# Mutations in a minibinder against alkaline proteinase inhibitor

The target is the alkaline proteinase inhibitor of Photorhabdus laumondii subsp. laumondii.

Target sequence: SSLVLPHASELKGVWQLSDKHQQCDVLLTDHPLPEGSIWSLNGDNDCLAYMFGEVPAGWRPTPDGLTITDEQGSGLAFFAHEPDGWFARFADGRELMIKPNKTSKKNE

Starting binder sequence: EIYLFQVKNAEELKELIKEIVEYYKKKGIKAKVEFYIRAKSTGRIQGFPFDIQENTAEEIFEGIAEGFDLDDLEGAMILVIPKKLR

This is the structural model for those sequences.
């Protein structure tokens, strides 16, 4: 098969979520929520609500990507892995990007 | 609980949509369905969400076909998300 779900452990970690105006750090964990099909996330709720239109409850791996979800596991944004980054694109023309922030300590 | 299906061409996709919509409407179970479709030409994946109770199988298939060239379909993964599970 050409479509494979990554394991949550392959994608967990700190990610930087952005649009044209601002950025949010988000921690994607591999701790399951009670549903058992999505994993918890942590971040600045005001920033995340700005990005998604509501405070997300979780996330899950999706084919060649990851999806930020509501409490029931329904997708709020699908980020597809592309050569230049991970992008979610919406019908209204908005675009969000997410990229791994591999615990870089460049700010000394 | 989320249920997962895979198909490898547009004909299988059309039939699967009919089966999913028929099952959930007959049982009266509210659910969302999300389609993740890979393009042969680019290798990129597009996502298409629908509410099963608000669409016919034909509307879902036509909606995908308006947004995605079905001749370019390499494969698709389908997630069904029942709302009653919360």
């Amino acid at each position: 098969s050409s479509l494979v779900l990554p394991h949550a452990s392959e994608l967990k970690g700190v990610w930087q979520l952005s649009d044209k105006h601002q950025q949010c750090d988000v921690l994607l964990t591999d701790h399951p929520l009670p549903e058992g099909s999505i994993w918890s996330l942590n971040g600045d709720n005001d920033c995340l609500a700005y990005m998604f239109g509501e405070v997300p409850a979780g996330w899950r791996p999706t084919p060649d990507g990851l999806t930020i979800t509501d409490e029931q596991g329904s997708g709020l944004a699908f980020f597809a892995h592309e050569p230049d980054g991970w992008f979610a694109r919406f019908a209204d023309g908005r675009e969000l990007m997410i990229k791994p922030n591999k615990t870089s300590k460049k700010n000394e | 609980e989320i249920y997962l299906f895979q198909v490898k061409n547009a004909e299988e996709l059309k039939e699967l949509i009919k089966e999913i919509v028929e099952y959930y409407k007959k049982k009266g179970i509210k659910a969302k369905v999300e389609f993740y479709i890979r393009a042969k030409s680019t290798g990129r994946i597009q996502g298409f969400p629908f509410d099963i109770q608000e669409n016919t199988a034909e509307e879902i298939f036509e909606g995908i076909a308006e947004g995605f060239d079905l001749d370019d379909l390499e494969g698709a993964m389908i997630l069904v998300i029942p709302k009653k599970l919360r």

Every structure described here, and every gain, loss or lack of change in binding, is a computed estimate rather than a measurement.

## R38F

Arg38, on the binder's second strand, lies against target Leu3 and forms a salt bridge with target Asp64. What happens when it becomes phenylalanine?

The mutation is predicted to impair binding, so the starting sequence remains the working design. The variant cannot be placed reliably on the target, which leaves its contacts unknown. A phenyl ring could suit the leucine but cannot pair with the aspartate, so the missing charge is a likely cause.

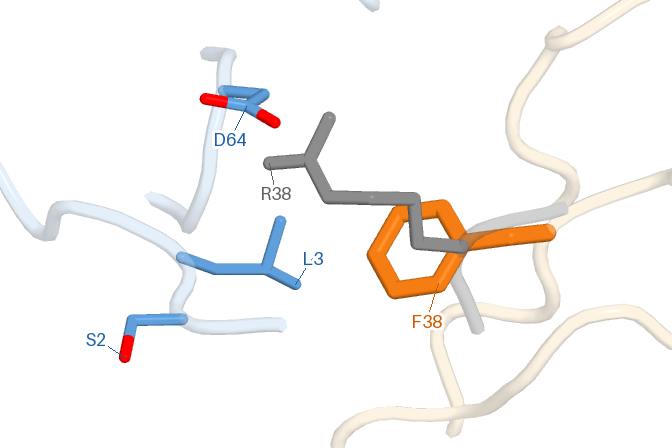
R38F is shown with the old side chain in gray, the new one in orange, and target Ser2, Leu3 and Asp64 in blue. The close-ups each come from a single predicted structure, whose polar contacts are dashed; the text counts only contacts that most of the models share.

## E34S

On the same strand, binder Glu34 makes a salt bridge with target Arg60 and a hydrogen bond to the backbone of target Gly75. How does serine fare here?

The predicted effect is negative, and Glu34 stays. No dependable model of the complex emerges. Serine is uncharged and may be too short to reach the partners available from this position.

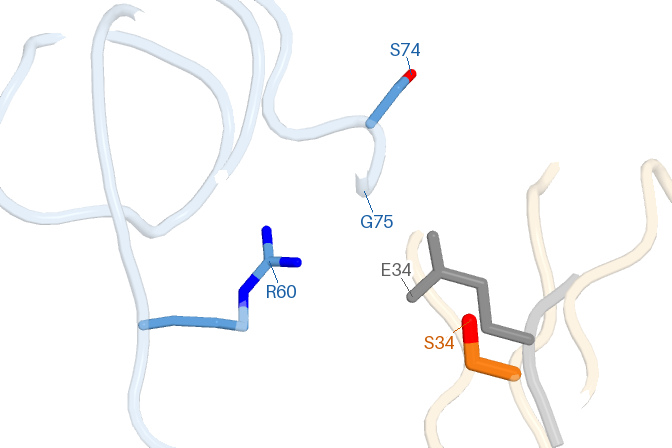
E34S is shown beside target Arg60, Ser74 and Gly75.

## E1M, E19K and M77F

Binder Glu1 grazes target Glu35 and Ser37, while Glu19, in the binder's first helix, has no lasting contact. Met77, on its fourth strand, nestles against target Leu3, Leu5 and Pro63. What comes of changing them to methionine, lysine and phenylalanine, respectively?

This variant is predicted to bind more weakly and is set aside. Its position on the target is uncertain. A rigid ring may fit the hydrophobic patch less well than flexible methionine, but the loss cannot be assigned to any one mutation.

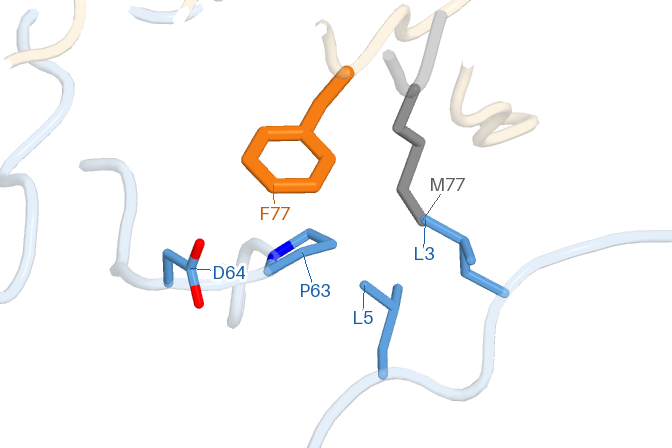
M77F appears with target Leu3, Leu5, Pro63 and Asp64.

## E34M

What if binder Glu34, the partner of target Arg60 and the Gly75 backbone, becomes methionine?

Methionine is predicted to impair binding and is not kept. The modelled complex is too uncertain to read contacts from. The side chain has roughly the reach of glutamate but no charge and little capacity for hydrogen bonding, which suggests that length alone is not enough.

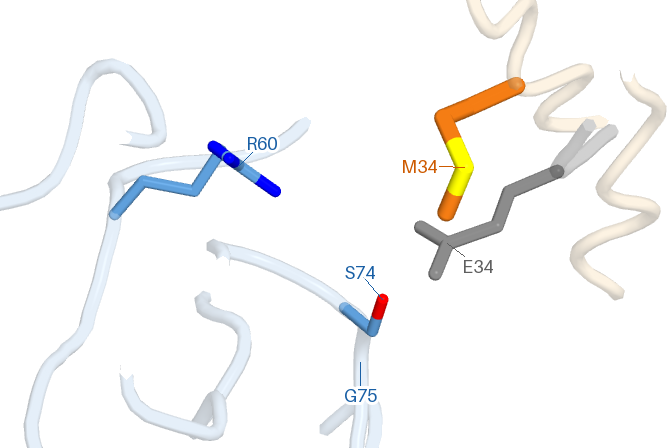
E34M is drawn near target Arg60, Ser74 and Gly75.

## E34Y

How does the binder respond when tyrosine replaces Glu34, with its links to target Arg60 and Gly75?

The predicted effect is neutral, and the working design retains glutamate. Tyr34 gives up the salt bridge and hydrogen bonds to the backbone of target Gly73. Elsewhere, binder Arg44, Leu79 and Ile81 gain contacts with target Arg89, Pro63 and Ser37, respectively. The far-reaching hydroxyl and the added packing may together offset what is lost.

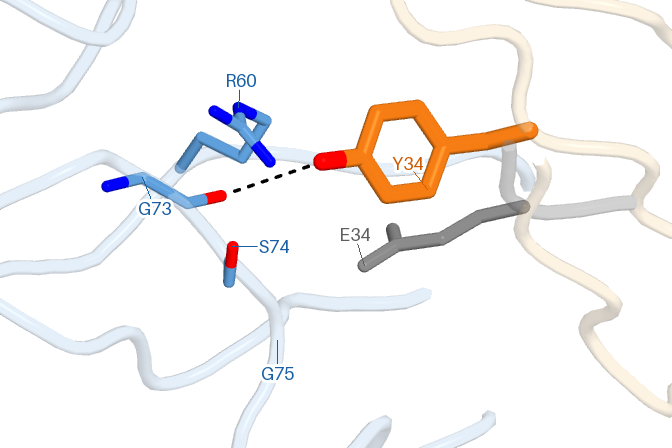
E34Y is seen with target Arg60, Gly73, Ser74 and Gly75.

## R38Y

Binder Arg38 touches target Leu3 and pairs with target Asp64. What does tyrosine do in its place?

The variant is predicted to bind more weakly, so Arg38 remains. As with phenylalanine, no trustworthy bound arrangement is found. Since neither aromatic residue substitutes, the site probably prefers a flexible, positively charged side chain that can meet the aspartate.

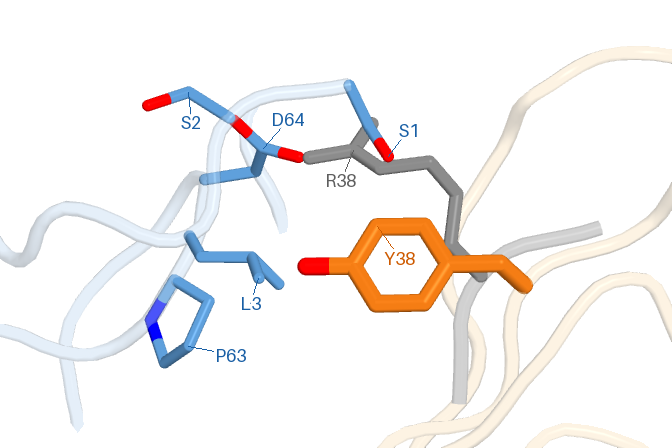
R38Y is shown among target Ser1, Ser2, Leu3, Pro63 and Asp64.

## G47Y

Gly47, on the binder's third strand, only brushes target Phe78. What follows when it becomes tyrosine?

The mutation is predicted to improve binding and joins the working design. Tyr47 rests against Phe78, binder Tyr36 gains a hydrogen bond to target Thr67, and binder Leu79 meets target Arg60. Binder Arg44 no longer sits near the like charge of target Arg89, although binder Ile45 loses touch with target Leu3. The likely benefit is that a side chain now covers a hydrophobic surface that glycine leaves open. Tyrosine also generally suits a strand better than glycine does.

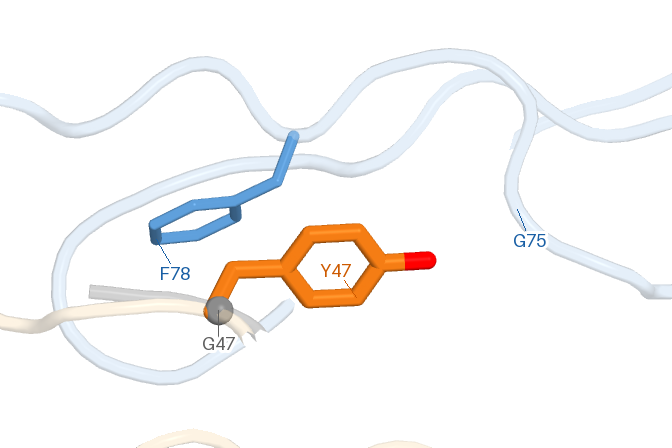
G47Y appears next to target Gly75 and Phe78.

## I81S

Ile81, on the binder's fourth strand, lies against target Gly73 and Ser74. What is the effect of serine there?

The predicted effect is negative, and Ile81 is retained. Ser81 only skims target Gln72, Gly73 and Ser74. The hydrogen bond from binder Lys32 to target Ser74 disappears, as does the salt bridge from binder Glu34 to target Arg60. Binder Glu1 and Ile2 come against target Glu35, bringing two negative charges together. A side chain this small may give the target loop too little support, loosening the neighboring polar contacts.

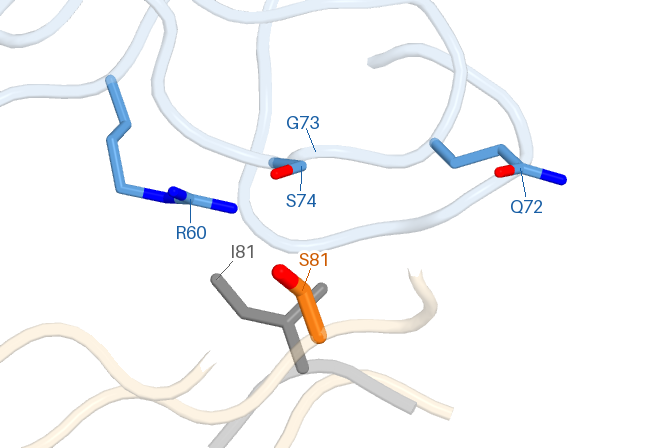
I81S is drawn with target Arg60, Gln72, Gly73 and Ser74.

## G63A

Gly63 sits in the binder's second helix and makes no consistent contact with the target. How does alanine compare?

Predicted binding is essentially unchanged, and the mutation is not carried forward. Ala63 also stays clear of the target. Binder Ile45 regains target Leu3, binder Lys84 touches target Gln72, and binder Arg86 pairs with target Glu71, without a net benefit. Alanine usually favors a helix, but that appears to matter little here.

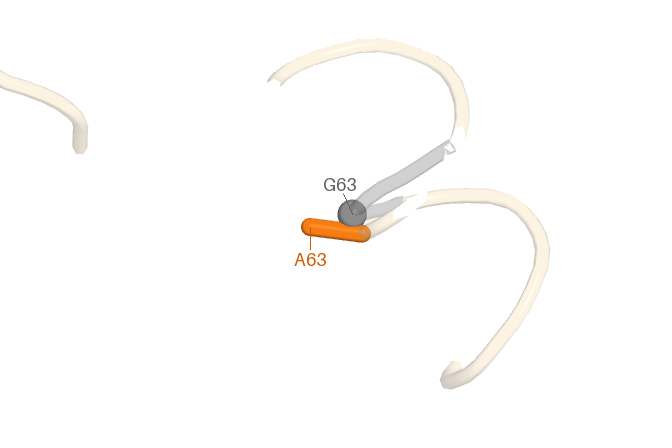
G63A is shown with no target residue close enough to be drawn.

## L79F

Leu79, on the binder's fourth strand, leans on target Arg60. What happens with phenylalanine instead?

This variant is predicted to bind more tightly and becomes the working design, now carrying G47Y and L79F. Phe79 keeps the contact with Arg60 and also reaches target Thr62. Its broad, flat ring probably covers more of this target strand than leucine can, and aromatic rings are generally good neighbors for arginine.

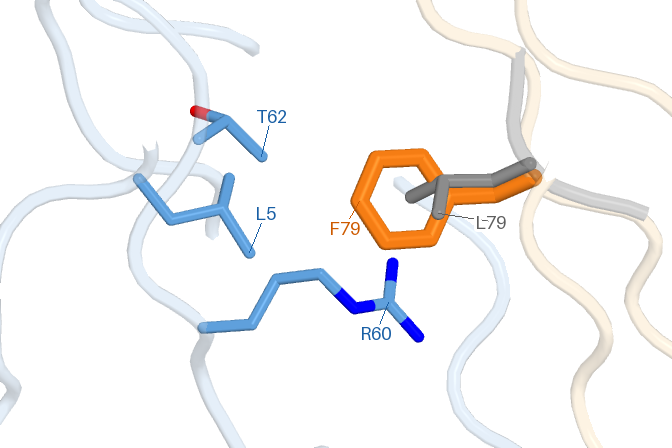
L79F is seen beside target Leu5, Arg60 and Thr62.

## I81T

In the working design, binder Ile81 rests on target Gly73. How does threonine fare in its place?

The predicted effect is neutral, so isoleucine stays. Thr81 contacts both Gly73 and Ser74 of the target. Binder Lys32 gains a hydrogen bond to the target Gly75 backbone and binder Arg86 touches target Glu71, while binder Ile2 leaves target Ser37. Unlike serine, threonine shares isoleucine's branching near the backbone, so shape may count for more than hydrophobicity here, though the serine variant also lacks L79F.

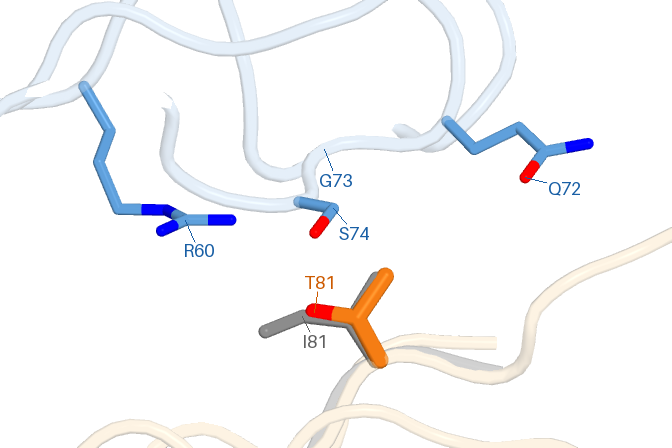
I81T appears with target Arg60, Gln72, Gly73 and Ser74.

## Q6E, Y47A and K83R

Gln6, on the binder's first strand, touches target Ser2 and hydrogen bonds to the target Leu3 backbone. Binder Tyr47 covers target Phe78, and Lys83, in a binder loop, pairs with target Asp70 and lies against target Ser74. What results when they become glutamate, alanine and arginine, respectively?

Together they are predicted to leave binding about the same, and the variant is not adopted. Glu6 keeps only a glancing contact with Leu3, while Ala47 still meets Phe78. Arg83 preserves the salt bridge, reaches target Gln72 and hydrogen bonds to Ser74. Binder Arg38 and Glu74 also engage target Ser1, and binder Arg44 settles against target Glu82. Gains and losses may cancel, or each mutation may matter little.

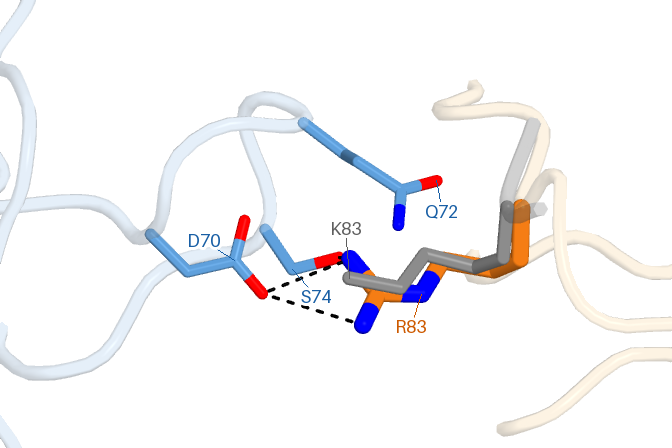
K83R is shown with target Asp70, Gln72 and Ser74.

## E34Q

Binder Glu34 still holds target Arg60 by a salt bridge and the target Gly75 backbone by a hydrogen bond. What does a change to glutamine bring?

It is predicted to impair binding severely, and Glu34 is kept. Gln34 hydrogen bonds to Arg60, but the charge pairing and the backbone bond are gone. New contacts from binder Lys32 to target Ser74 and from binder Lys84 to target Glu35 do not compensate. Because the shape hardly changes, the carboxylate's interactions are probably what is missed. Tyrosine's neutral result in the starting design suggests that other contacts can sometimes replace them.

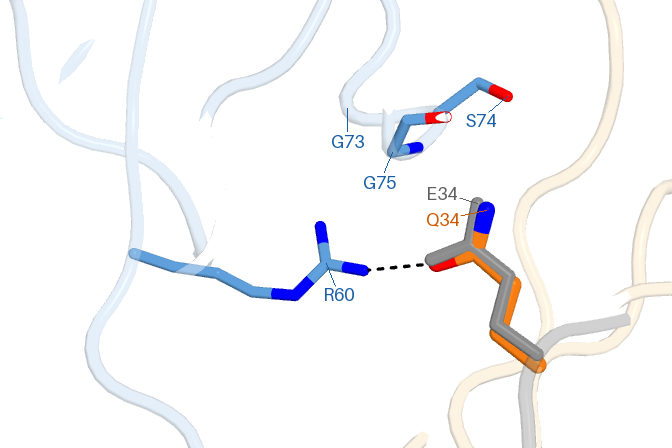
E34Q is drawn near target Arg60, Gly73, Ser74 and Gly75.

## Q6E

Binder Gln6 contacts target Ser2 and bonds to the target Leu3 backbone. What does glutamate do here as the only mutation?

Predicted binding hardly moves, and Gln6 remains. Glu6 loses the hydrogen bond and merely grazes Leu3. Meanwhile, binder Glu74 meets target Ser1 and bonds to its backbone, and binder Lys84 pairs with target Glu35. Either the original bond contributes little or these contacts make up for it.

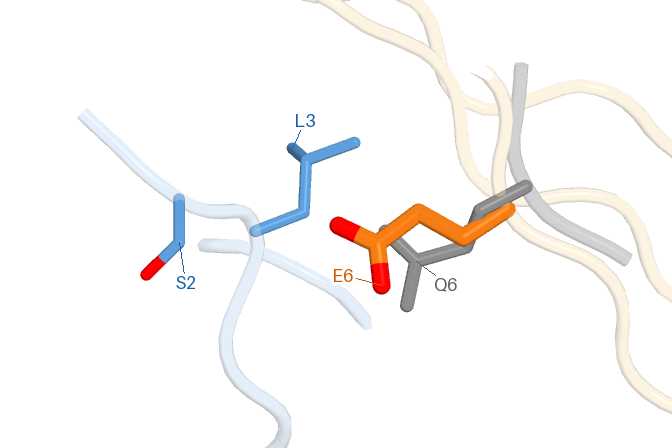
Q6E is seen next to target Ser2 and Leu3.

## Y3K, G75A and K83R

Tyr3, on the binder's first strand, has no persistent target contact, and Gly75, on its fourth, just brushes target Leu3. Binder Lys83 pairs with target Asp70 and touches target Ser74. What if they become lysine, alanine and arginine, respectively?

The predicted effect is positive, and all three mutations enter the working design. Lys3 makes no regular contact, while Ala75 sets its methyl group against Leu3. Arg83 keeps the Asp70 salt bridge, lies along target Gln72 and hydrogen bonds to Ser74. Closer hydrophobic packing and arginine's wider hydrogen-bonding reach are both plausible contributors. None of the mutations is tested alone, however, and K83R also occurs in a neutral combination.

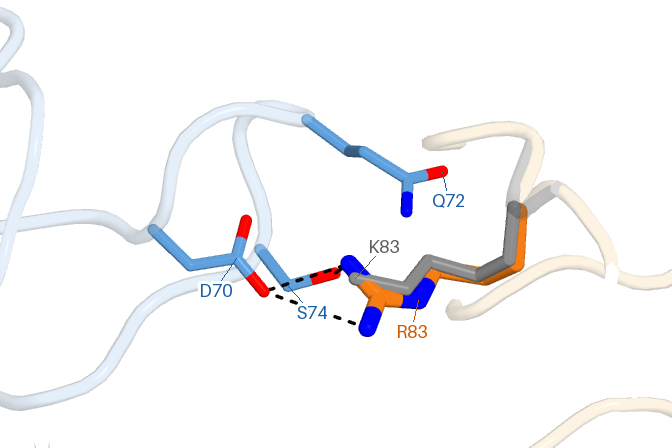
K83R appears beside target Asp70, Gln72 and Ser74.

## The design with Y3K, G47Y, G75A, L79F and K83R

The best design overall carries these five mutations and is predicted to bind far more tightly than the starting one, with a confidently modelled interface.

Final binder sequence: EIKLFQVKNAEELKELIKEIVEYYKKKGIKAKVEFYIRAKSTGRIQYFPFDIQENTAEEIFEGIAEGFDLDDLEAAMIFVIPRKLR

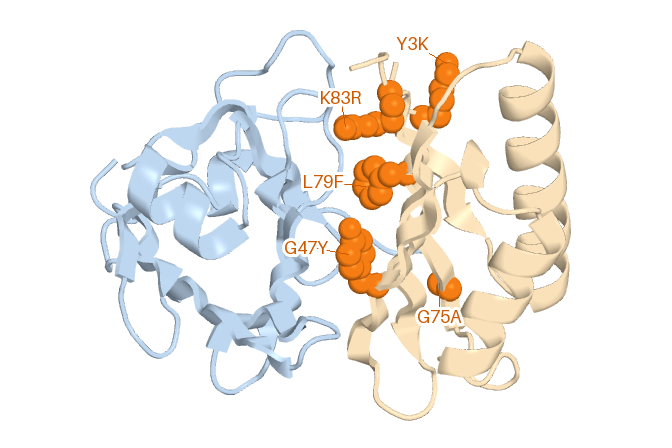
The whole final complex is shown with the target in pale blue, the binder in pale orange, and side chains that differ from the start as orange spheres.

What, then, does this target want from a binder?

The predictions favor strands that cover its hydrophobic surface around Leu3, Leu5, Pro63 and Phe78. Binder Tyr36, Ile45 and Met77 supply much of that cover, and Tyr36 also hydrogen bonds to target Thr67. The clearest single gains come from aromatic side chains: binder Tyr47 against target Phe78, and binder Phe79 across target Arg60 and Thr62. Alanine at binder position 47 is tolerated in one combination, so a ring there may not be essential.

Around this patch, the models favor complementary charges, with binder Glu34 facing target Arg60 and binder Arg38 facing target Asp64. Binder Arg44 and Arg83 add salt bridges to target Glu82 and Asp70, although Arg83, Ala75 and Lys3 in the binder are supported as improvements only as a group. Binder position 81 suits a branched residue such as isoleucine or threonine, and position 6 accepts glutamine or glutamate.

The predictions argue against phenylalanine or tyrosine at binder position 38, serine at 81, and the combination of E1M, E19K and M77F. At position 34, where only tyrosine matches glutamate among the residues tried, they disfavor serine, methionine and especially glutamine.